User: The target is the bacterial acetolactate synthase small subunit.

Target sequence: MRHVLVALVQDEPGMLARMGNLFARRGYNVESFTAGASELPGVTRITIVVEGSSTALDQIAKQFRKLVGSVKVADVTADTNQLAHEMLLVKVGVSAKTRQEVVNLADLFKARIVDVSTTTLMLEATGEPDKLDKLLDVLRPFGIKEQARTGAVFMSRGPKVLNQRQIVASDRKYLAE

Starting minibinder: PFNISVKFPKGVNEEAREMLSHLLNTAAAYQRLGSRRARRRLIRRAVRRVRRIRRRMRRRLRQ

Predicted complex (target, then binder):
């Protein structure tokens, strides 16, 4: 069973080391880990995808909430109104006979052709992990020459900002808590 | 700020945990170092460890 945690943490050098130690000491089955800048200055948004038991995610969430500089930690596994996206770049082998078939597949998956040569096409695709998995499956017979794929980013649809009970008006005003 | 994005195949849970821990600790050490030379040495060592972990992942996935 796939479980998803989203966290907002302050950008502090000690934070990285504490997170590294957390994963070294615990038996979590991490499928994906994505971290980058958020809309709040000095705050990093982290998405963690864990395969296996819900108990593992609960433990990760508890440990993240204990971190100094942790601002918000949300288990979003049950949120059915989320957008979950990864990005994929893939270079596919083609010939004069197969090029159009690959172009047609790219169109079906809403993938963009971002580079063309006599023997390859490069596709860019974003979307749900399962969609990208299926795209790779149908491209495999043509020969995947090279691929690069990101971890997942999760965000709730609609006007709701990171799952929270109320907005905090104190020194934590950067988070819509 | 830092940027990390990793996705692990199924069946390599131990290696995935090791890789994630290694990447986070390498990034932490990089932030503490003030010299370009020290940072290059750190990255070289870190890359060697990444390669070892990836070889173990590939062996496990063959099974």

Reply: All the structures and binding outcomes discussed here come from a model, and none is a measurement.

User: What does Q31E do in the binder's helix?

Reply: It is predicted to be neutral, so the starting design remains the parent. The binder's Gln31 only grazes the target's Leu16, and glutamate does the same. Neither side chain seems to contribute much in this pose.

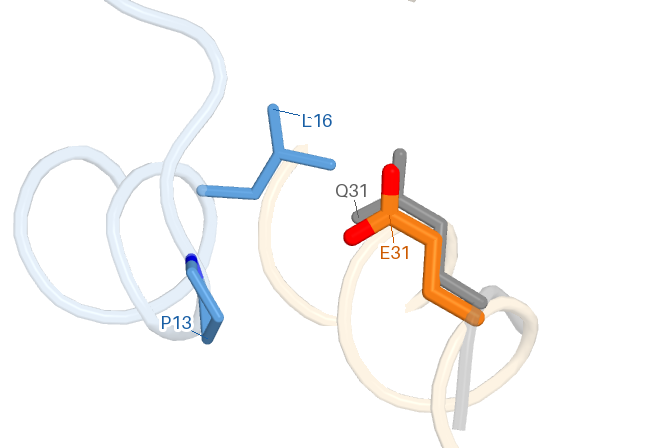
Q31E near the target's Pro13 and Leu16, with the old side chain gray, the new one orange and target residues blue. Here and below, any dashes link polar atoms that lie close in one sampled model; some don't hold up in repeat predictions, and the text doesn't count them.

User: What about R17N, earlier in that helix?

Reply: Predicted affinity rises sharply, and this variant becomes the parent. Arg17 hydrogen-bonds to the target's Asn29 and to the backbone of Arg26 and Tyr28. Asn17 keeps the Tyr28 bond and nestles against Phe23, Arg26, Gly27 and Tyr28. The binder's Asn13 also gains a hydrogen bond to the backbone of the target's Gly27. A short polar side chain probably lets the helix fit this loop more snugly.

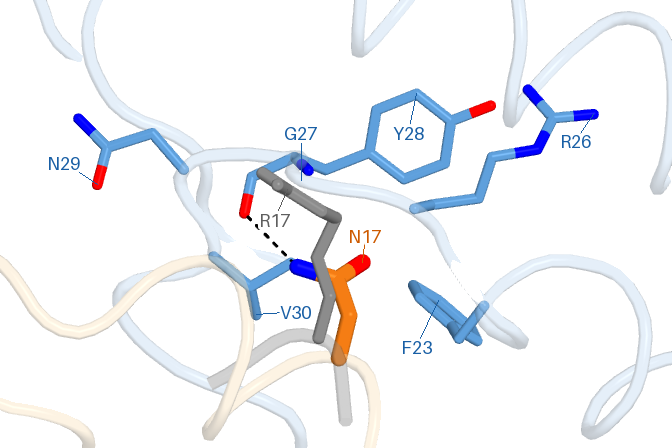
R17N beside the target's Phe23 and the loop from Arg26 to Val30.

User: How does N13D fare?

Reply: It scores below the parent. Asp13 still touches the target's Tyr28 and Asn29, but loses its contact with Gly27, including the hydrogen bond. Asparagine's amide can donate a hydrogen to a backbone carbonyl and aspartate's carboxylate cannot, which may explain the drop.

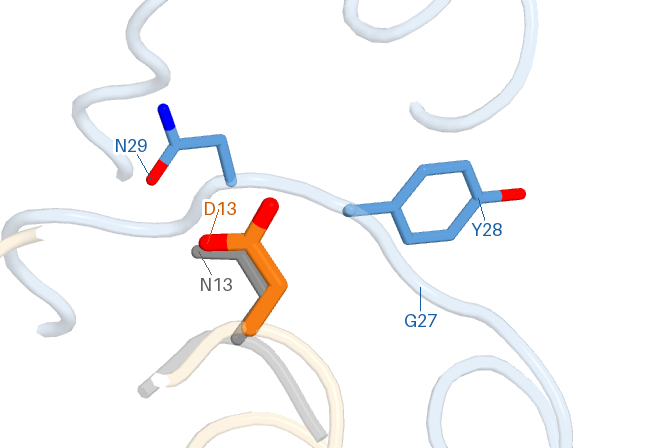
N13D with the target's Gly27, Tyr28 and Asn29.

User: And A28I, further along the helix?

Reply: This variant is predicted to bind much worse. The binder's Ala28 sits against Pro13, Leu16 and Ala17 of a target helix. Isoleucine keeps the latter two but loses Pro13, and contacts slip at binder positions 13, 17 and 21. Its branched bulk probably pushes the helices apart.

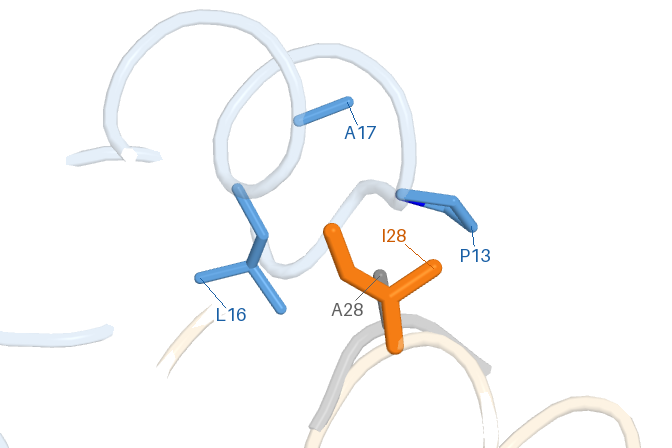
A28I facing the target's Pro13, Leu16 and Ala17.

User: What happens with F8W, on the binder's strand?

Reply: Predicted affinity falls steeply. Like Phe8, tryptophan touches the target's Val30 and makes a backbone hydrogen bond with Glu31. The difference appears at the binder's Asn13, which lets go of the target's Gly27 and Tyr28 and bonds to Asn29 instead. The larger ring may disturb how the nearby helix sits.

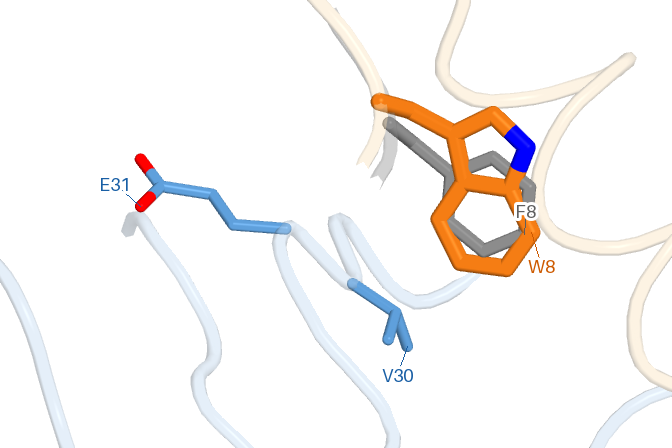
F8W next to the target's Val30 and Glu31.

User: What is the effect of L24Y, in the middle of the helix?

Reply: It is predicted to be strongly deleterious. The binder's Leu24 rests in a largely hydrophobic patch formed by the target's Met19, Gly20, Phe23 and Phe33. Tyrosine reaches Leu16 but leaves Gly20, and the binder's Asn13 loses its bond to the target's Gly27. The ring and its hydroxyl seem too large or too polar for this space.

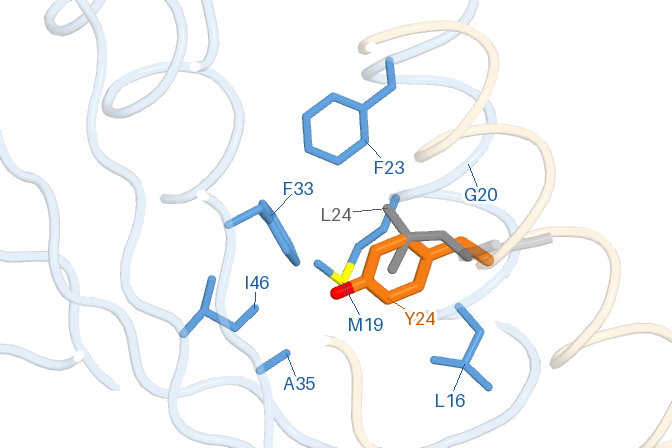
L24Y among target residues including Leu16, Met19, Gly20, Phe23 and Phe33.

User: How does F8M compare with the parent?

Reply: It comes out far behind in the prediction. Methionine keeps the Val30 contact and the backbone bond to the target's Glu31, and also leans against Glu31, so the contacts don't explain the loss. Phenylalanine's rigid, flat shape may matter for supporting the binder's own fold.

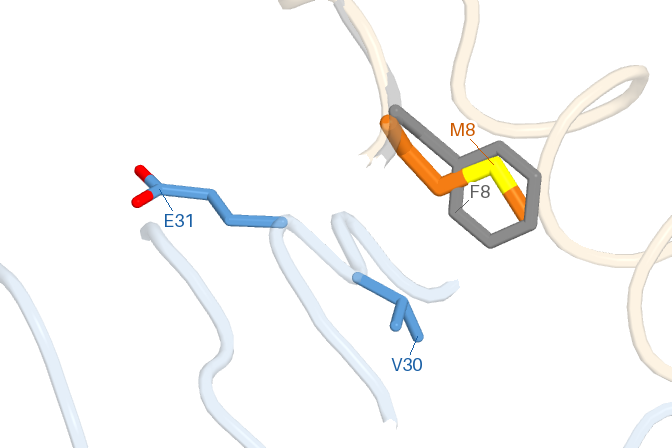
F8M alongside the target's Val30 and Glu31.

User: What does L24Q do?

Reply: It scores far below the parent. Leucine lies against the target's Met19, Gly20, Phe23 and Phe33, whereas the glutamine variant cannot be placed reliably on the target. Burying a polar amide among those greasy side chains is probably costly.

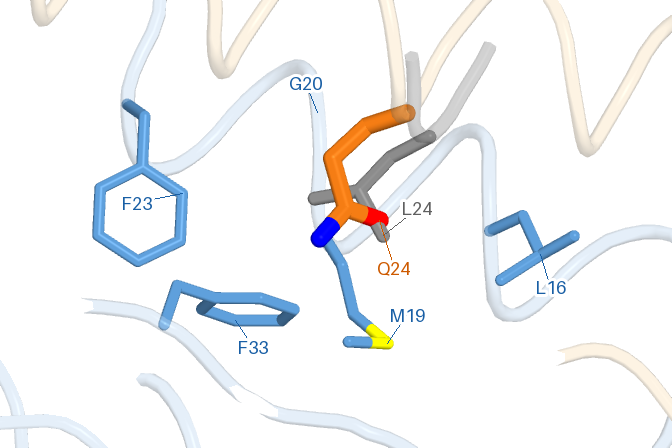
L24Q with the target's Leu16, Met19, Gly20, Phe23 and Phe33.

User: What about Q31K?

Reply: The edit is predicted to be beneficial and is carried forward. In the parent, Gln31 touches only the target's Pro13. Lysine extends along Pro13 and Leu16 and forms a salt bridge with Asp11. Its hydrocarbon stem and positive tip appear to suit a spot where nonpolar surface adjoins an acidic loop.

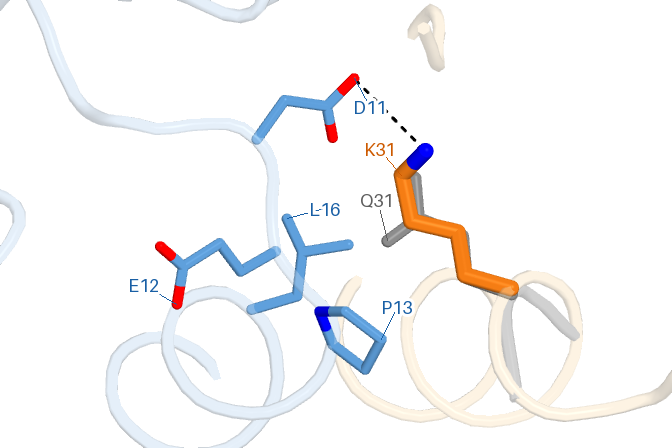
Q31K near the target's Asp11, Glu12, Pro13 and Leu16.

User: How does F8Q turn out?

Reply: Predicted affinity drops a long way. Phe8 meets the target's Val30 and pairs with the Glu31 backbone, but with glutamine the model finds no trustworthy binding arrangement. Taken with tryptophan and methionine, this suggests that the position needs both the hydrophobicity and the particular shape of phenylalanine.

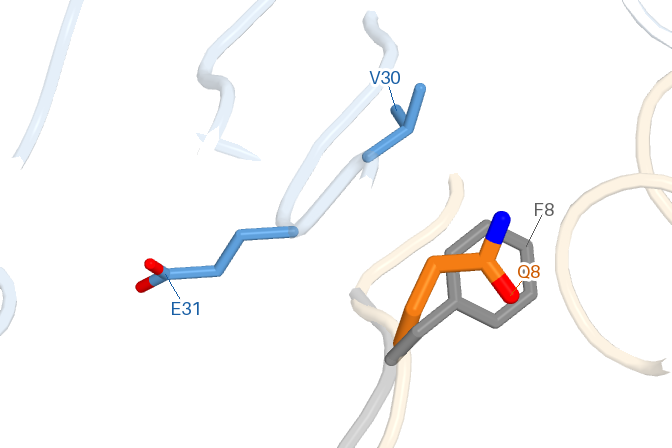
F8Q beside the target's Val30 and Glu31.

User: And A27Y, in the helix?

Reply: The variant comes out behind in the prediction. The binder's Ala27 only brushes the target's Leu16, and tyrosine makes fuller contact with it. However, the binder's Lys31, one helical turn away, loses its close packing against the target's Asp11 and Leu16. The ring may crowd the lysine, costing more than it adds.

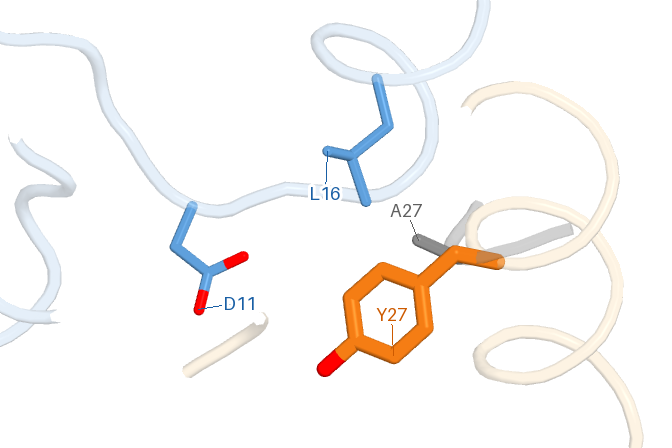
A27Y with the target's Asp11 and Leu16.

User: What happens with K31E?

Reply: It is predicted to bind much worse. Glutamate retains only the target's Leu16, giving up Pro13 and the salt bridge to Asp11, and contacts shift at binder positions 2, 17 and 20. Glutamate is neutral as a replacement for glutamine in the starting design, so the loss here probably reflects lysine's removal more than repulsion from the new charge.

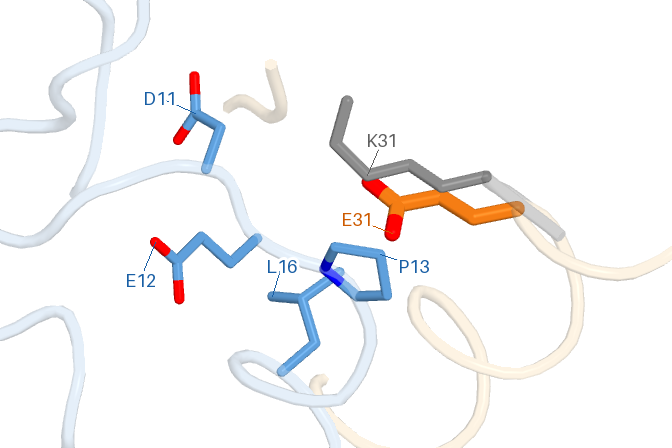
K31E near the target's Asp11, Glu12, Pro13 and Leu16.

User: What does N17F do?

Reply: This edit is predicted to be highly deleterious. Asn17 fits against the target's Phe23 and the loop from Arg26 to Tyr28, bonding to the Tyr28 backbone. With phenylalanine, the placement of the binder becomes too uncertain to read contacts from. A rigid ring cannot make that hydrogen bond and is probably too bulky for the loop.

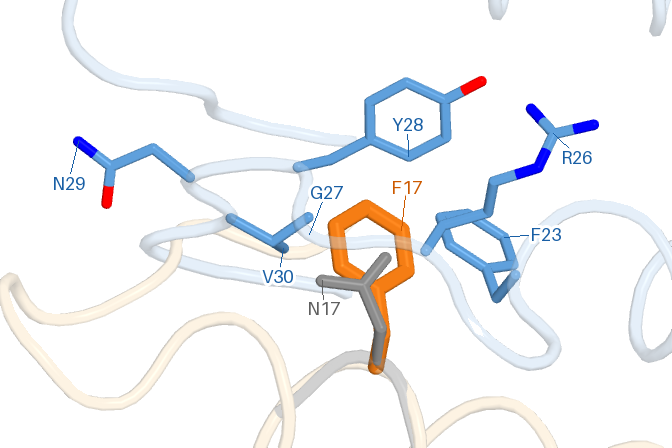
N17F laid onto the parent's pose, with the target's Phe23 and Arg26 to Val30.

User: How about L20I, one turn along?

Reply: It scores above the parent and takes its place. Leucine and isoleucine both contact the target's Phe23, Val30 and Phe33, while binder positions 17, 21 and 24 actually shed some contacts. These changes don't account for the gain. Isoleucine branches closer to the backbone and may simply fit this hydrophobic patch better.

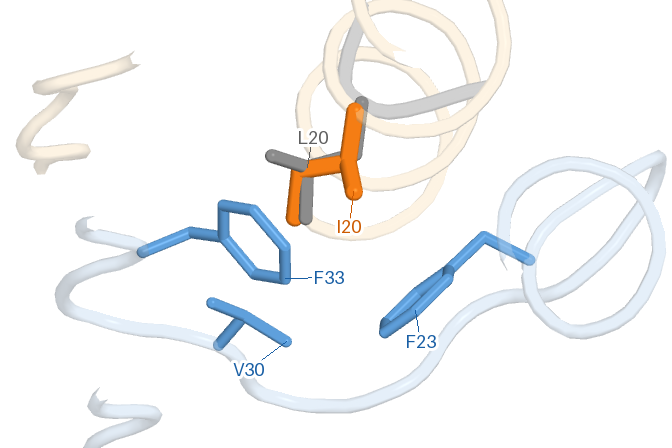
L20I against the target's Phe23, Val30 and Phe33.

User: What does L24Y do with Ile20 and Lys31 in place?

Reply: Predicted affinity again falls sharply. Tyrosine keeps the target's Met19 and Phe33 and trades Gly20 for Leu16. This time the binder's Phe2 comes away from the target's Asp11, Ala35 and Thr44. In both backgrounds, the ring seems to fit only at the expense of other parts of the interface.

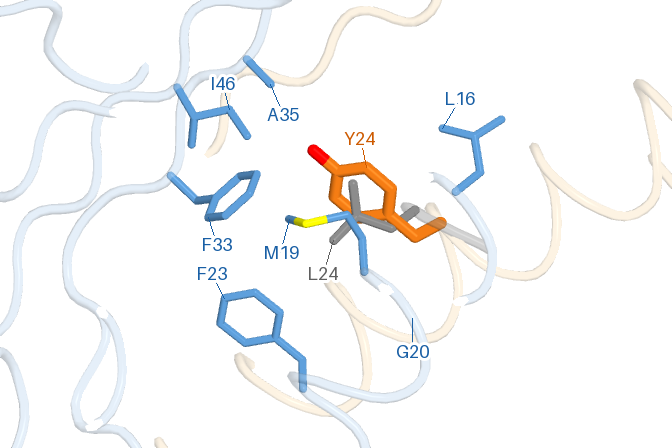
L24Y in the Ile20 parent, with target residues including Leu16, Met19, Gly20 and Phe33.

User: And N17V?

Reply: The valine variant is predicted to bind worse. It touches the target's Phe23 and Tyr28, but gives up asparagine's contacts with Arg26 and Gly27 and the bond to the Tyr28 backbone. The binder's Asn13 loses its Gly27 bond too, and added packing at binder positions 21 and 24 does not compensate. Across arginine, phenylalanine and valine, the likely lesson is that this site prefers a side chain both compact and polar.

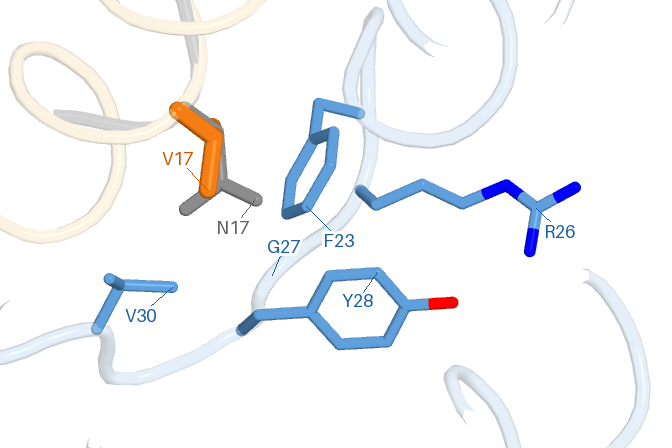
N17V with the target's Phe23, Arg26, Gly27, Tyr28 and Val30.

User: What is the effect of A28S?

Reply: It scores about level with the parent, which stays unchanged. Serine keeps alanine's contacts with the target's Pro13, Leu16 and Ala17 and adds a hydrogen bond to the Pro13 backbone. That bond may only repay the cost of taking a hydroxyl out of water. Given the isoleucine result, small size seems to be what counts.

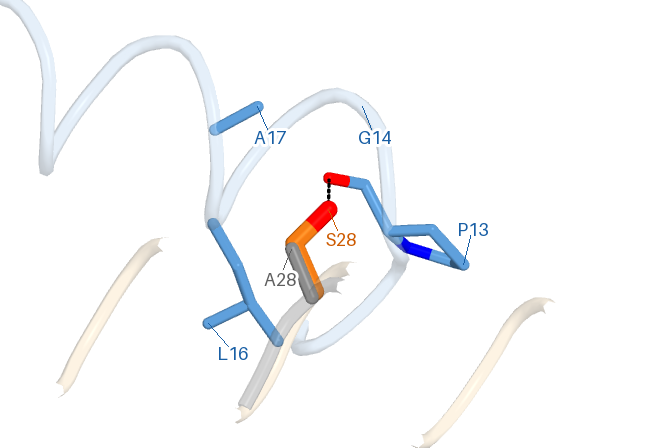
A28S facing the target's Pro13, Gly14, Leu16 and Ala17.

User: Which design is best overall?

Reply: The one carrying R17N+L20I+Q31K. It is predicted to bind far better than the starting design, and its interface is modelled with confidence.

Its sequence: PFNISVKFPKGVNEEANEMISHLLNTAAAYKRLGSRRARRRLIRRAVRRVRRIRRRMRRRLRQ

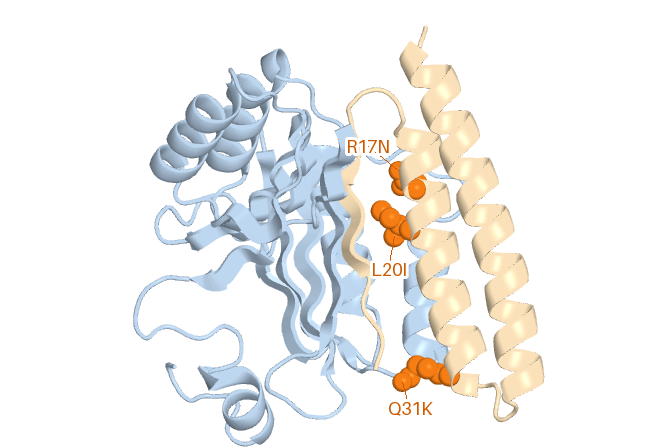
The final complex, with the target pale blue, the binder pale orange and the side chains that differ from the start as orange spheres.

User: What does this target want from a binder?

Reply: The predictions favor a strand paired with the target's strand, plus a helix covering the hydrophobic surface beside it. The binder's Ile4, Val6 and Phe8 make backbone hydrogen bonds to the target's Ala35, Phe33 and Glu31, respectively. The binder's Phe2 covers the target's Leu16, Ala35 and Thr44, and its Lys7 forms salt bridges with Glu31 and Glu86. Of these positions only 8 is varied, and phenylalanine is strongly preferred there over tryptophan, methionine and glutamine.

In the middle of the binder's helix, the predictions favor medium-sized aliphatic side chains: Ile20 against the target's Phe23, Val30 and Phe33, and Leu24 against Met19, Gly20 and Phe33. At one end, they favor asparagines at binder positions 13 and 17, which bond to the backbone of the target's Gly27 and Tyr28. At the other, they favor alanine at 27, alanine or serine at 28, and lysine at 31 to reach the target's Asp11.

They disfavor aspartate at binder position 13, long or hydrophobic side chains at 17, tyrosine or glutamine at 24, bulk at 27 or 28, and trading Lys31 for an acid. An added contact is no guarantee of a predicted gain, especially when it displaces those around it.